Interviewer: How does the starting design, a 92-residue minibinder, sit on the zinc-dependent sulfurtransferase SufU?

Target: MQNLRELYQEVILDHNKNPRNFRKMEQPDGFAHGNNPLCGDQIDVYLKIRDGVVDDVSFEGAGCAICTSSASMMTIALKGKTEAEAEALFNSFHHALTEDESYPDDVPLGKLEVLTGVKDYPVRVKCATLAWHTFDAALKKLQGEISTE

Starting design: GPEEERYDEGLVFLFIFLLDEAKRALRRERDPERREALERIIAEFERALIELARRGASREDEEEVRRLFAQMRSFMGDEFYRAMEEEFRRLR

Designer: Its first helix lies across the target's Leu4, Leu7, Ile66 and Tyr121, reaching the loops at Cys39 and Cys64. Its second helix covers target Tyr8, and its fourth meets Tyr121. All structures and binding effects here are computed, and none has been tested experimentally.

Interviewer: What do the binder changes Asp20→Asn, Lys23→Val and Leu49→Phe do?

Designer: Asp20 hydrogen-bonds to the target's Ala65 backbone, Leu49 rests on its Tyr8 and Ile12, and Lys23 has no steady partner. The predicted effect is strongly negative, with no reliable placement. Neutral asparagine may accept that bond less well, or phenylalanine may crowd its neighbors.

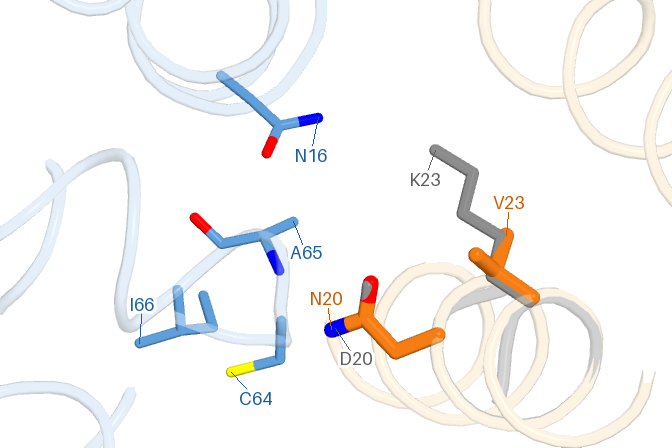
Asp20→Asn and Lys23→Val, overlaid on the earlier pose near target Cys64 and Ala65, with old side chains gray, new ones orange and target residues blue. Only one of the repeated predictions is pictured each time, with dashes for its possible hydrogen bonds; the text follows the consensus of the predictions, so the two can differ.

Interviewer: And Asp8→Ser, Glu9→Arg and Phe13→Leu?

Designer: Asp8 touches target Leu4, Glu9 grazes Leu4 and Gly117, and Phe13 sits among Leu7, Ile66, Gly117, Val118 and Tyr121. The set is predicted to strengthen binding and becomes the working design. Leu13 keeps those partners except Ile66, Arg9 lies against Gly117, and binder Glu87 gains a salt bridge to target Arg124. The helix may seat better, though credit is shared.

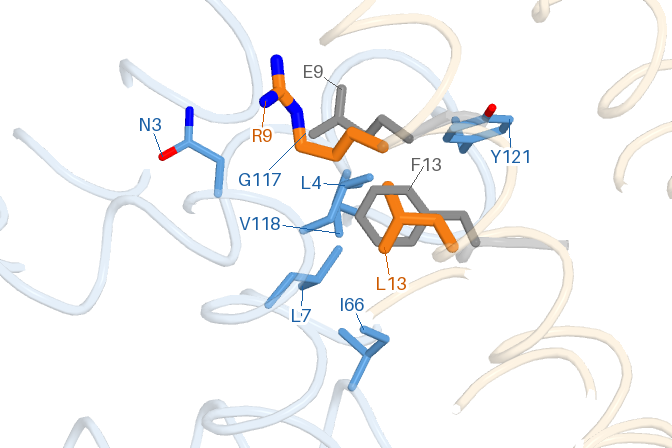
Phe13→Leu and Glu9→Arg near target Leu7, Gly117 and Tyr121.

Interviewer: What about Glu21→Leu, Ile50→Thr and Leu91→Gln?

Designer: Glu21 has no steady contact, Ile50 leans on target Tyr8, and Leu91 brushes Tyr121. These are predicted to be very damaging, leaving no dependable pose. Making two hydrophobic positions polar could loosen the binder's own packing.

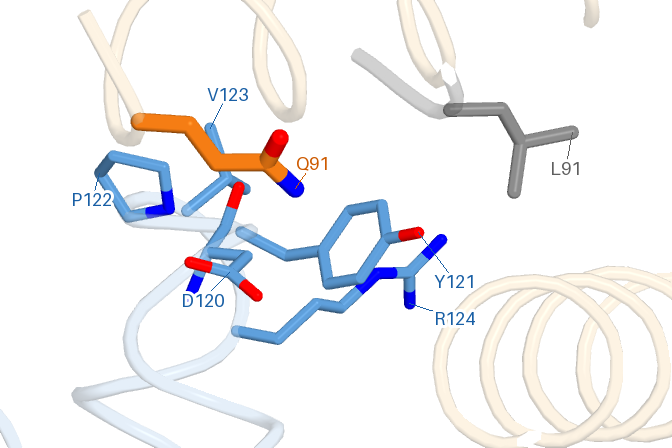
Leu91→Gln, overlaid on the earlier pose near target Tyr121 and Pro122.

Interviewer: How do Arg9→Met, Phe17→Val and Ile50→Val fare?

Designer: Arg9 meets target Gly117, Ile50 meets Tyr8, and Phe17 spans Ile66, Tyr121 and Arg124. Binding is predicted to weaken sharply, and the placement becomes uncertain. Valine probably cannot fill the ring's space, but the other changes may contribute.

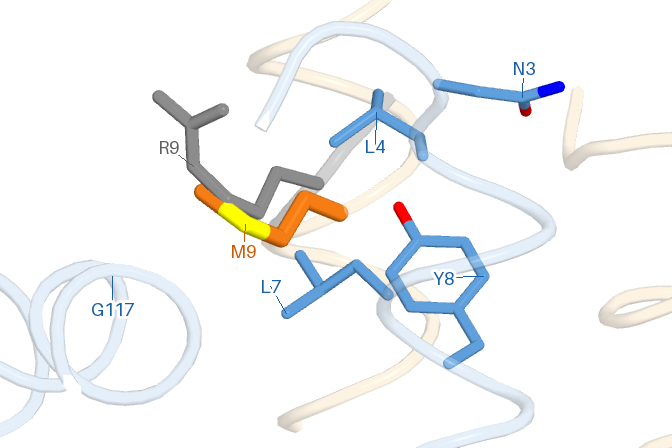
Arg9→Met near target Leu4 and Gly117.

Interviewer: What happens with Ala53→Met alone?

Designer: Ala53 lies against target Tyr8. The predicted effect is heavily negative. No trustworthy pose emerges, perhaps because a long side chain holds the closely packed helices apart.

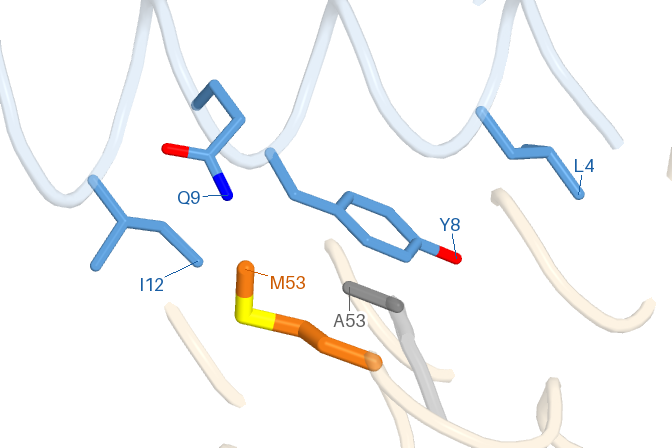
Ala53→Met near target Tyr8 and Ile12.

Interviewer: And Ile50→Leu?

Designer: Ile50 also rests on target Tyr8. This change is predicted to be advantageous and joins the working design. Leu50 only skims Tyr8 and Gln9, so contacts don't explain the gain. Leucine's greater preference for helices might.

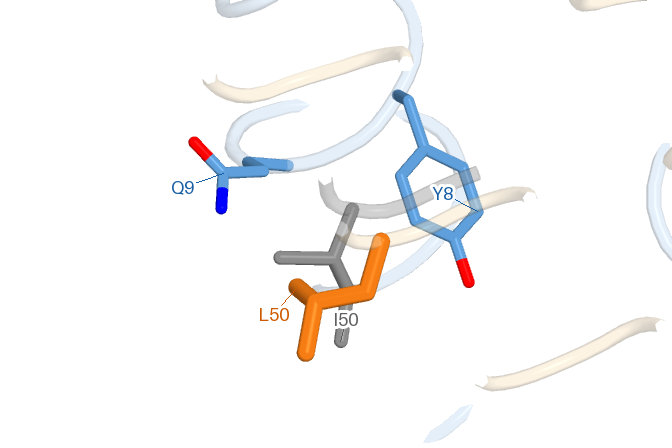
Ile50→Leu beside target Tyr8 and Gln9.

Interviewer: What does Arg24→Leu do?

Designer: Arg24 hydrogen-bonds to the target's Cys39 backbone, while sitting near the like charge of Arg124. Replacing it is predicted to weaken binding greatly, and no convincing pose remains. Leucine removes the repulsion, but this spot seems to need a long, polar side chain.

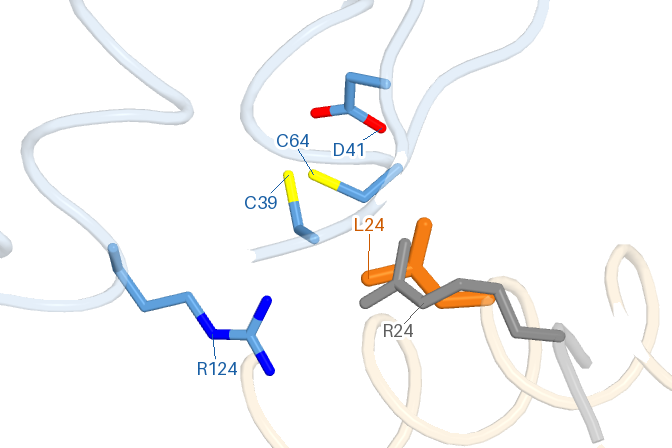
Arg24→Leu near target Cys39, Asp41 and Arg124.

Interviewer: What about Glu5→Arg, Val12→Phe and Leu19→Gln?

Designer: Only Val12 has a steady partner, target Leu4. The predicted effect is strongly positive, and all three enter the working design. Phe12 reaches the target's Gln9 and Leu13, binder Arg5 lies against target Arg5, and Gln19 stays free. Binder Ala53 now meets target Glu10, suggesting that the target's first helix sits differently. The ring may fill space there, though its share isn't isolated.

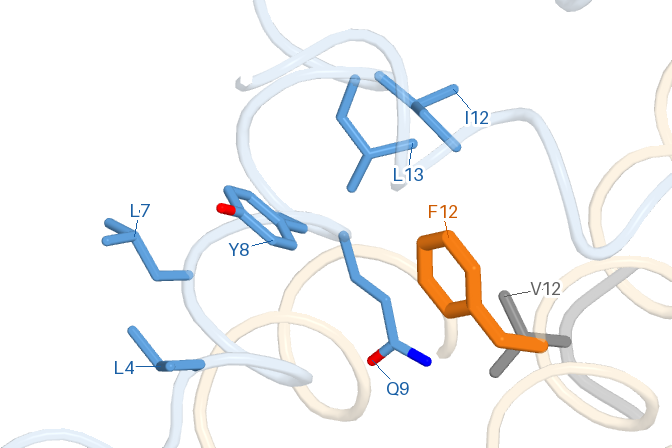
Val12→Phe near target Leu4, Gln9 and Leu13.

Interviewer: And Ser8→Thr?

Designer: Ser8 lightly touches the target's Arg5 and Gln9. The change is predicted to be severely damaging. Thr8 grazes only Gln9, while binder Glu87 loses its salt bridge and Arg90 leaves target Tyr121. A branched side chain may shift the helix, though local contacts hardly explain so large an effect.

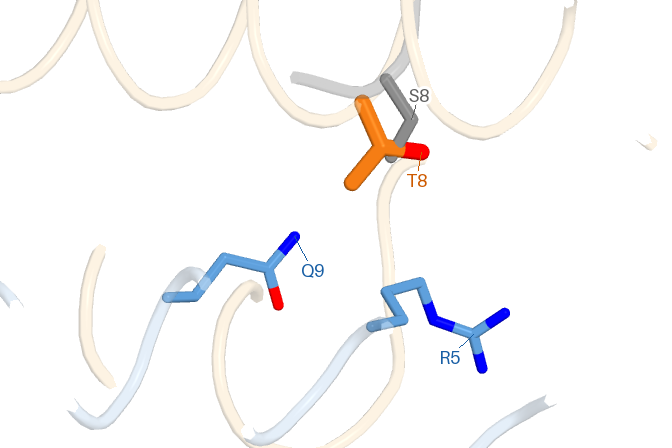
Ser8→Thr beside target Arg5 and Gln9.

Interviewer: How do Leu13→Phe, Glu29→Ser and Arg90→Lys fare?

Designer: Leu13 nestles against target Gly117, Val118 and Tyr121, Arg90 covers Tyr121 and Pro122, and Glu29 has no partner. Together they are predicted to weaken binding substantially. Phe13 adds Ile66, but Lys90 makes no steady contact. Binder Gly10 loses its backbone hydrogen bond to Tyr121, and Arg6 its salt bridge to Asp120. The larger ring may displace the helix.

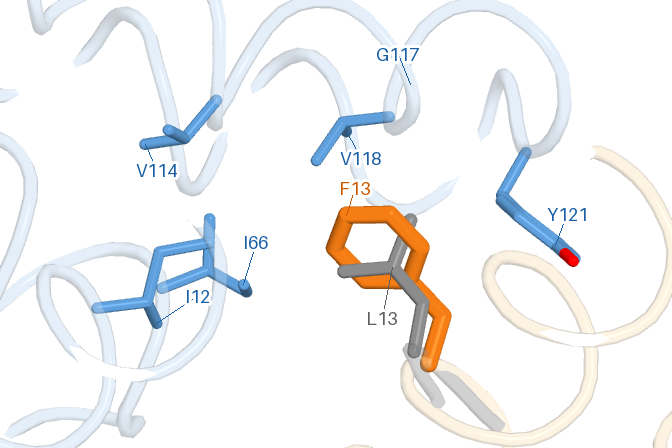
Leu13→Phe among target Ile66, Val118 and Tyr121.

Interviewer: What about Gly10→Val, Glu33→Arg and Glu46→Asp?

Designer: Gly10's backbone bonds to target Tyr121, and neither glutamate holds the target. The predicted effect is very negative. Val10 just brushes Tyr121, and binder Leu14 loses that ring too. Glycine probably allows a close approach that valine blocks, although the other changes could affect the fold.

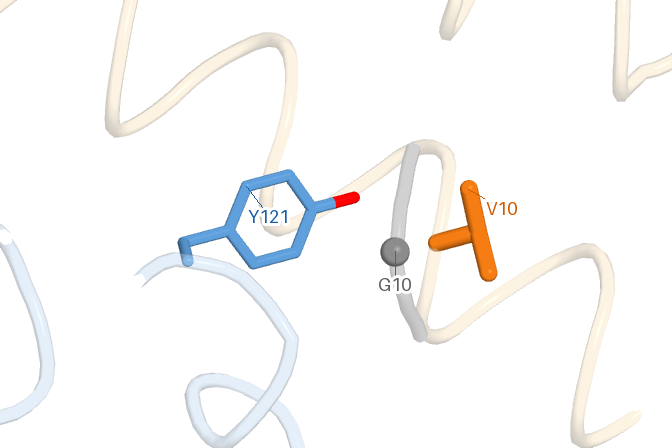
Gly10→Val beside target Tyr121.

Interviewer: And Arg5→Tyr?

Designer: Binder Arg5 lies along the target's own Arg5. This is predicted to be highly damaging. Tyr5 meets target Tyr8 instead, and binder Arg6 loses Asp120 while Ala53 loses Glu10. The ring may favor a different arrangement of the target's first helix.

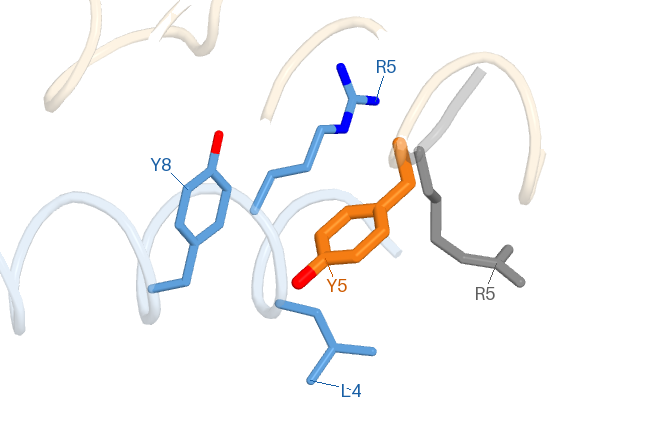
Arg5→Tyr near target Arg5 and Tyr8.

Interviewer: What do Ile16→Leu, Glu87→Asn and Arg90→Lys do?

Designer: Ile16 touches target Ile66, Glu87 contacts Tyr121 and pairs with Arg124, and Arg90 covers Tyr121 and Pro122. Binding is predicted to weaken. Leu16 adds Ala65 and Lys90 bonds to the Asp120 backbone, but neutral Asn87 cannot keep the salt bridge, and binder Gly10's hydrogen bond goes. The losses apparently outweigh the gains.

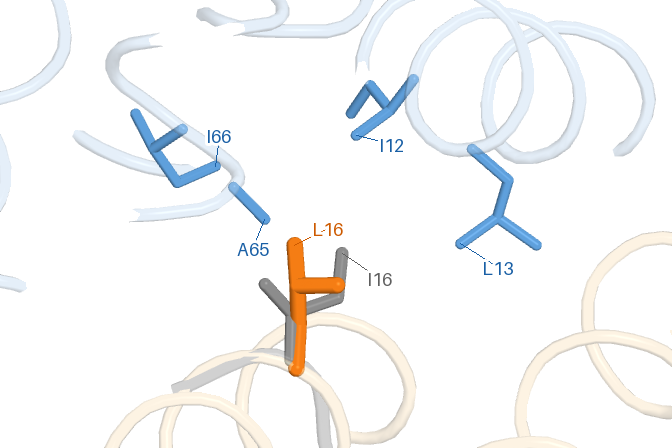
Ile16→Leu beside target Ala65 and Ile66.

Interviewer: How about Leu49→Tyr, Met84→Phe and Glu87→Tyr?

Designer: Leu49 rests on target Leu13, Met84 grazes Arg124, and Glu87 pairs with that arginine. The predicted effect is markedly negative. Tyr49 and Phe84 find no new partners, and Tyr87 retains only Tyr121. Extra aromatic bulk seems a poor trade for the charge pair.

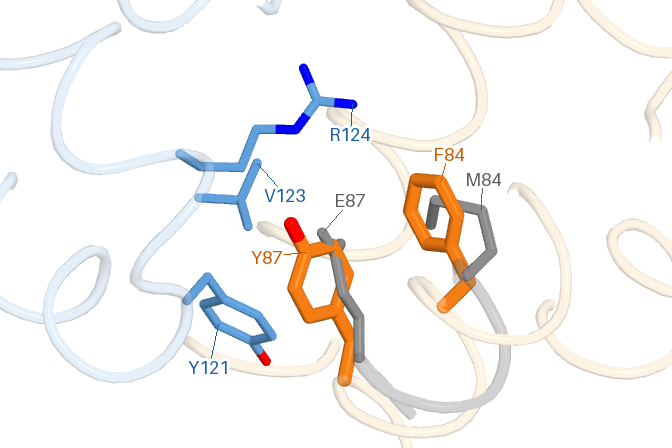
Glu87→Tyr and Met84→Phe near target Tyr121 and Arg124.

Interviewer: And Arg5→Gln, Ala53→His and Met84→Gln?

Designer: These positions touch target Arg5, Glu10 and, faintly, Arg124, respectively. The combination is predicted to be very damaging. His53 hydrogen-bonds to target Gln9 and Gln84 to Arg124, yet Gln5 only skims Leu4 and binder Ile16 loses Ile66. Bulk at position 53 may again disturb the fit, despite the new bonds.

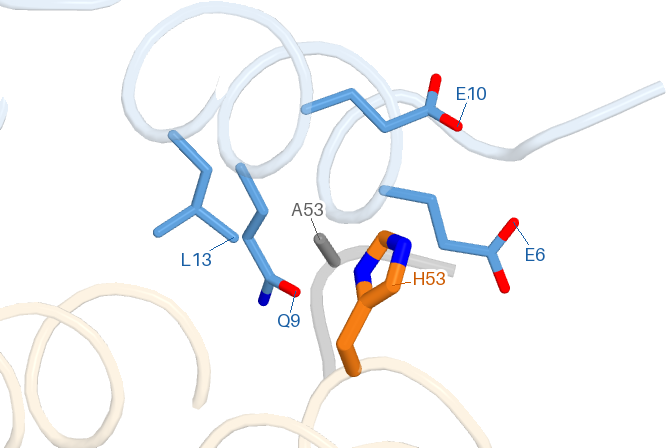
Ala53→His near target Glu6, Gln9 and Glu10.

Interviewer: What happens with Arg5→Phe, Glu21→Gln and Leu91→Arg?

Designer: Binder Arg5 meets target Arg5, Glu21 now forms a salt bridge with Arg124, and Leu91 brushes Tyr121. They are predicted to weaken binding drastically, with no credible placement. Removing an acid and adding a base near Arg124 could be costly, as could another ring at position 5.

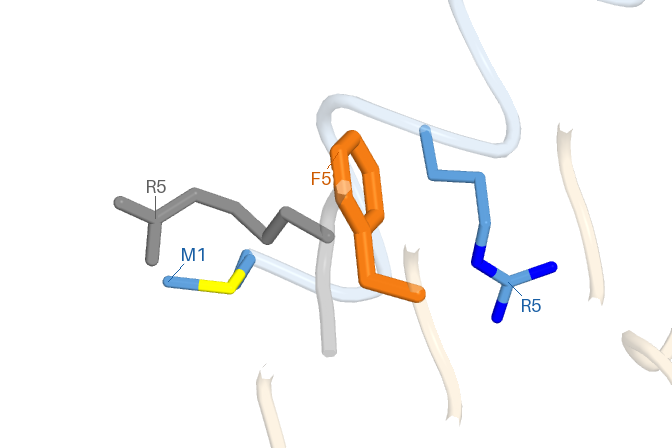
Arg5→Phe near target Met1 and Arg5.

Interviewer: And Leu13→Phe by itself?

Designer: Leu13 sits against target Gly117, Val118 and Tyr121. The predicted effect is negative. Phe13 additionally reaches Ile12, Ile66 and Leu115, but the binder's salt bridges from Arg6 to Asp120 and from Glu87 to Arg124 disappear. The ring probably gains local packing at the expense of the surrounding fit.

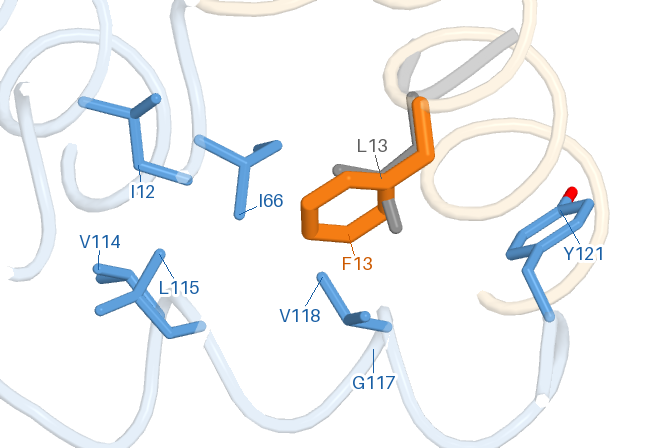
Leu13→Phe among target Ile12, Ile66, Leu115 and Tyr121.

Interviewer: Which design comes out best overall?

Designer: The working design, carrying Glu5→Arg, Asp8→Ser, Glu9→Arg, Val12→Phe, Phe13→Leu, Leu19→Gln and Ile50→Leu. It is predicted to bind far better than the start, with a confidently modeled interface.

Final design: GPEERRYSRGLFLLFIFLQDEAKRALRRERDPERREALERIIAEFERALLELARRGASREDEEEVRRLFAQMRSFMGDEFYRAMEEEFRRLR

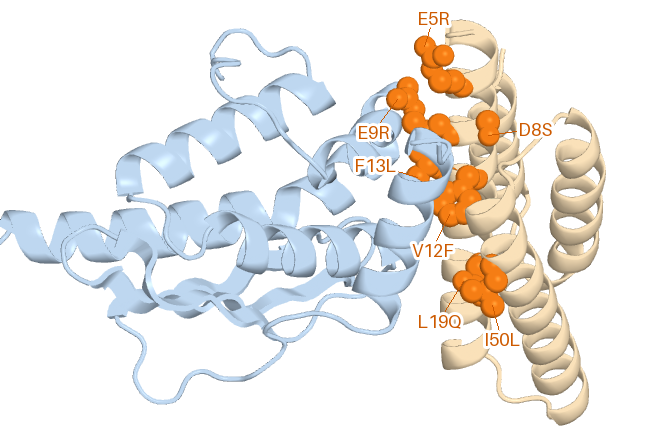
The final complex, with the target pale blue, the binder pale orange and the changed side chains as orange spheres.

Interviewer: So what does this target want from a binder?

Designer: The predictions favor a close fit around target Tyr121, using binder Gly10 for its backbone bond, mid-sized Leu13, and Leu14, Phe17 and Arg90 for packing. Hydrophobic Ile16 and Phe17 cover target Ile66, while Phe12 and Leu49 meet target Leu13.

Around that core they favor complementary charges, with binder Arg6 and Arg9 facing target Asp120, and Glu21 and Glu87 facing Arg124. Binder Asp20 bonds to the target's Ala65 backbone. Arginine is preferred at binder positions 5 and 24, leucine at 50, and small residues at 8 and 53.

They disfavor rings at 5 and 13, extra bulk at 8, 10 and 53, and removing the acids beside Arg124, though some of that evidence comes from combined changes. Added contacts are a poor guide when they cost the surrounding hydrogen bonds and salt bridges.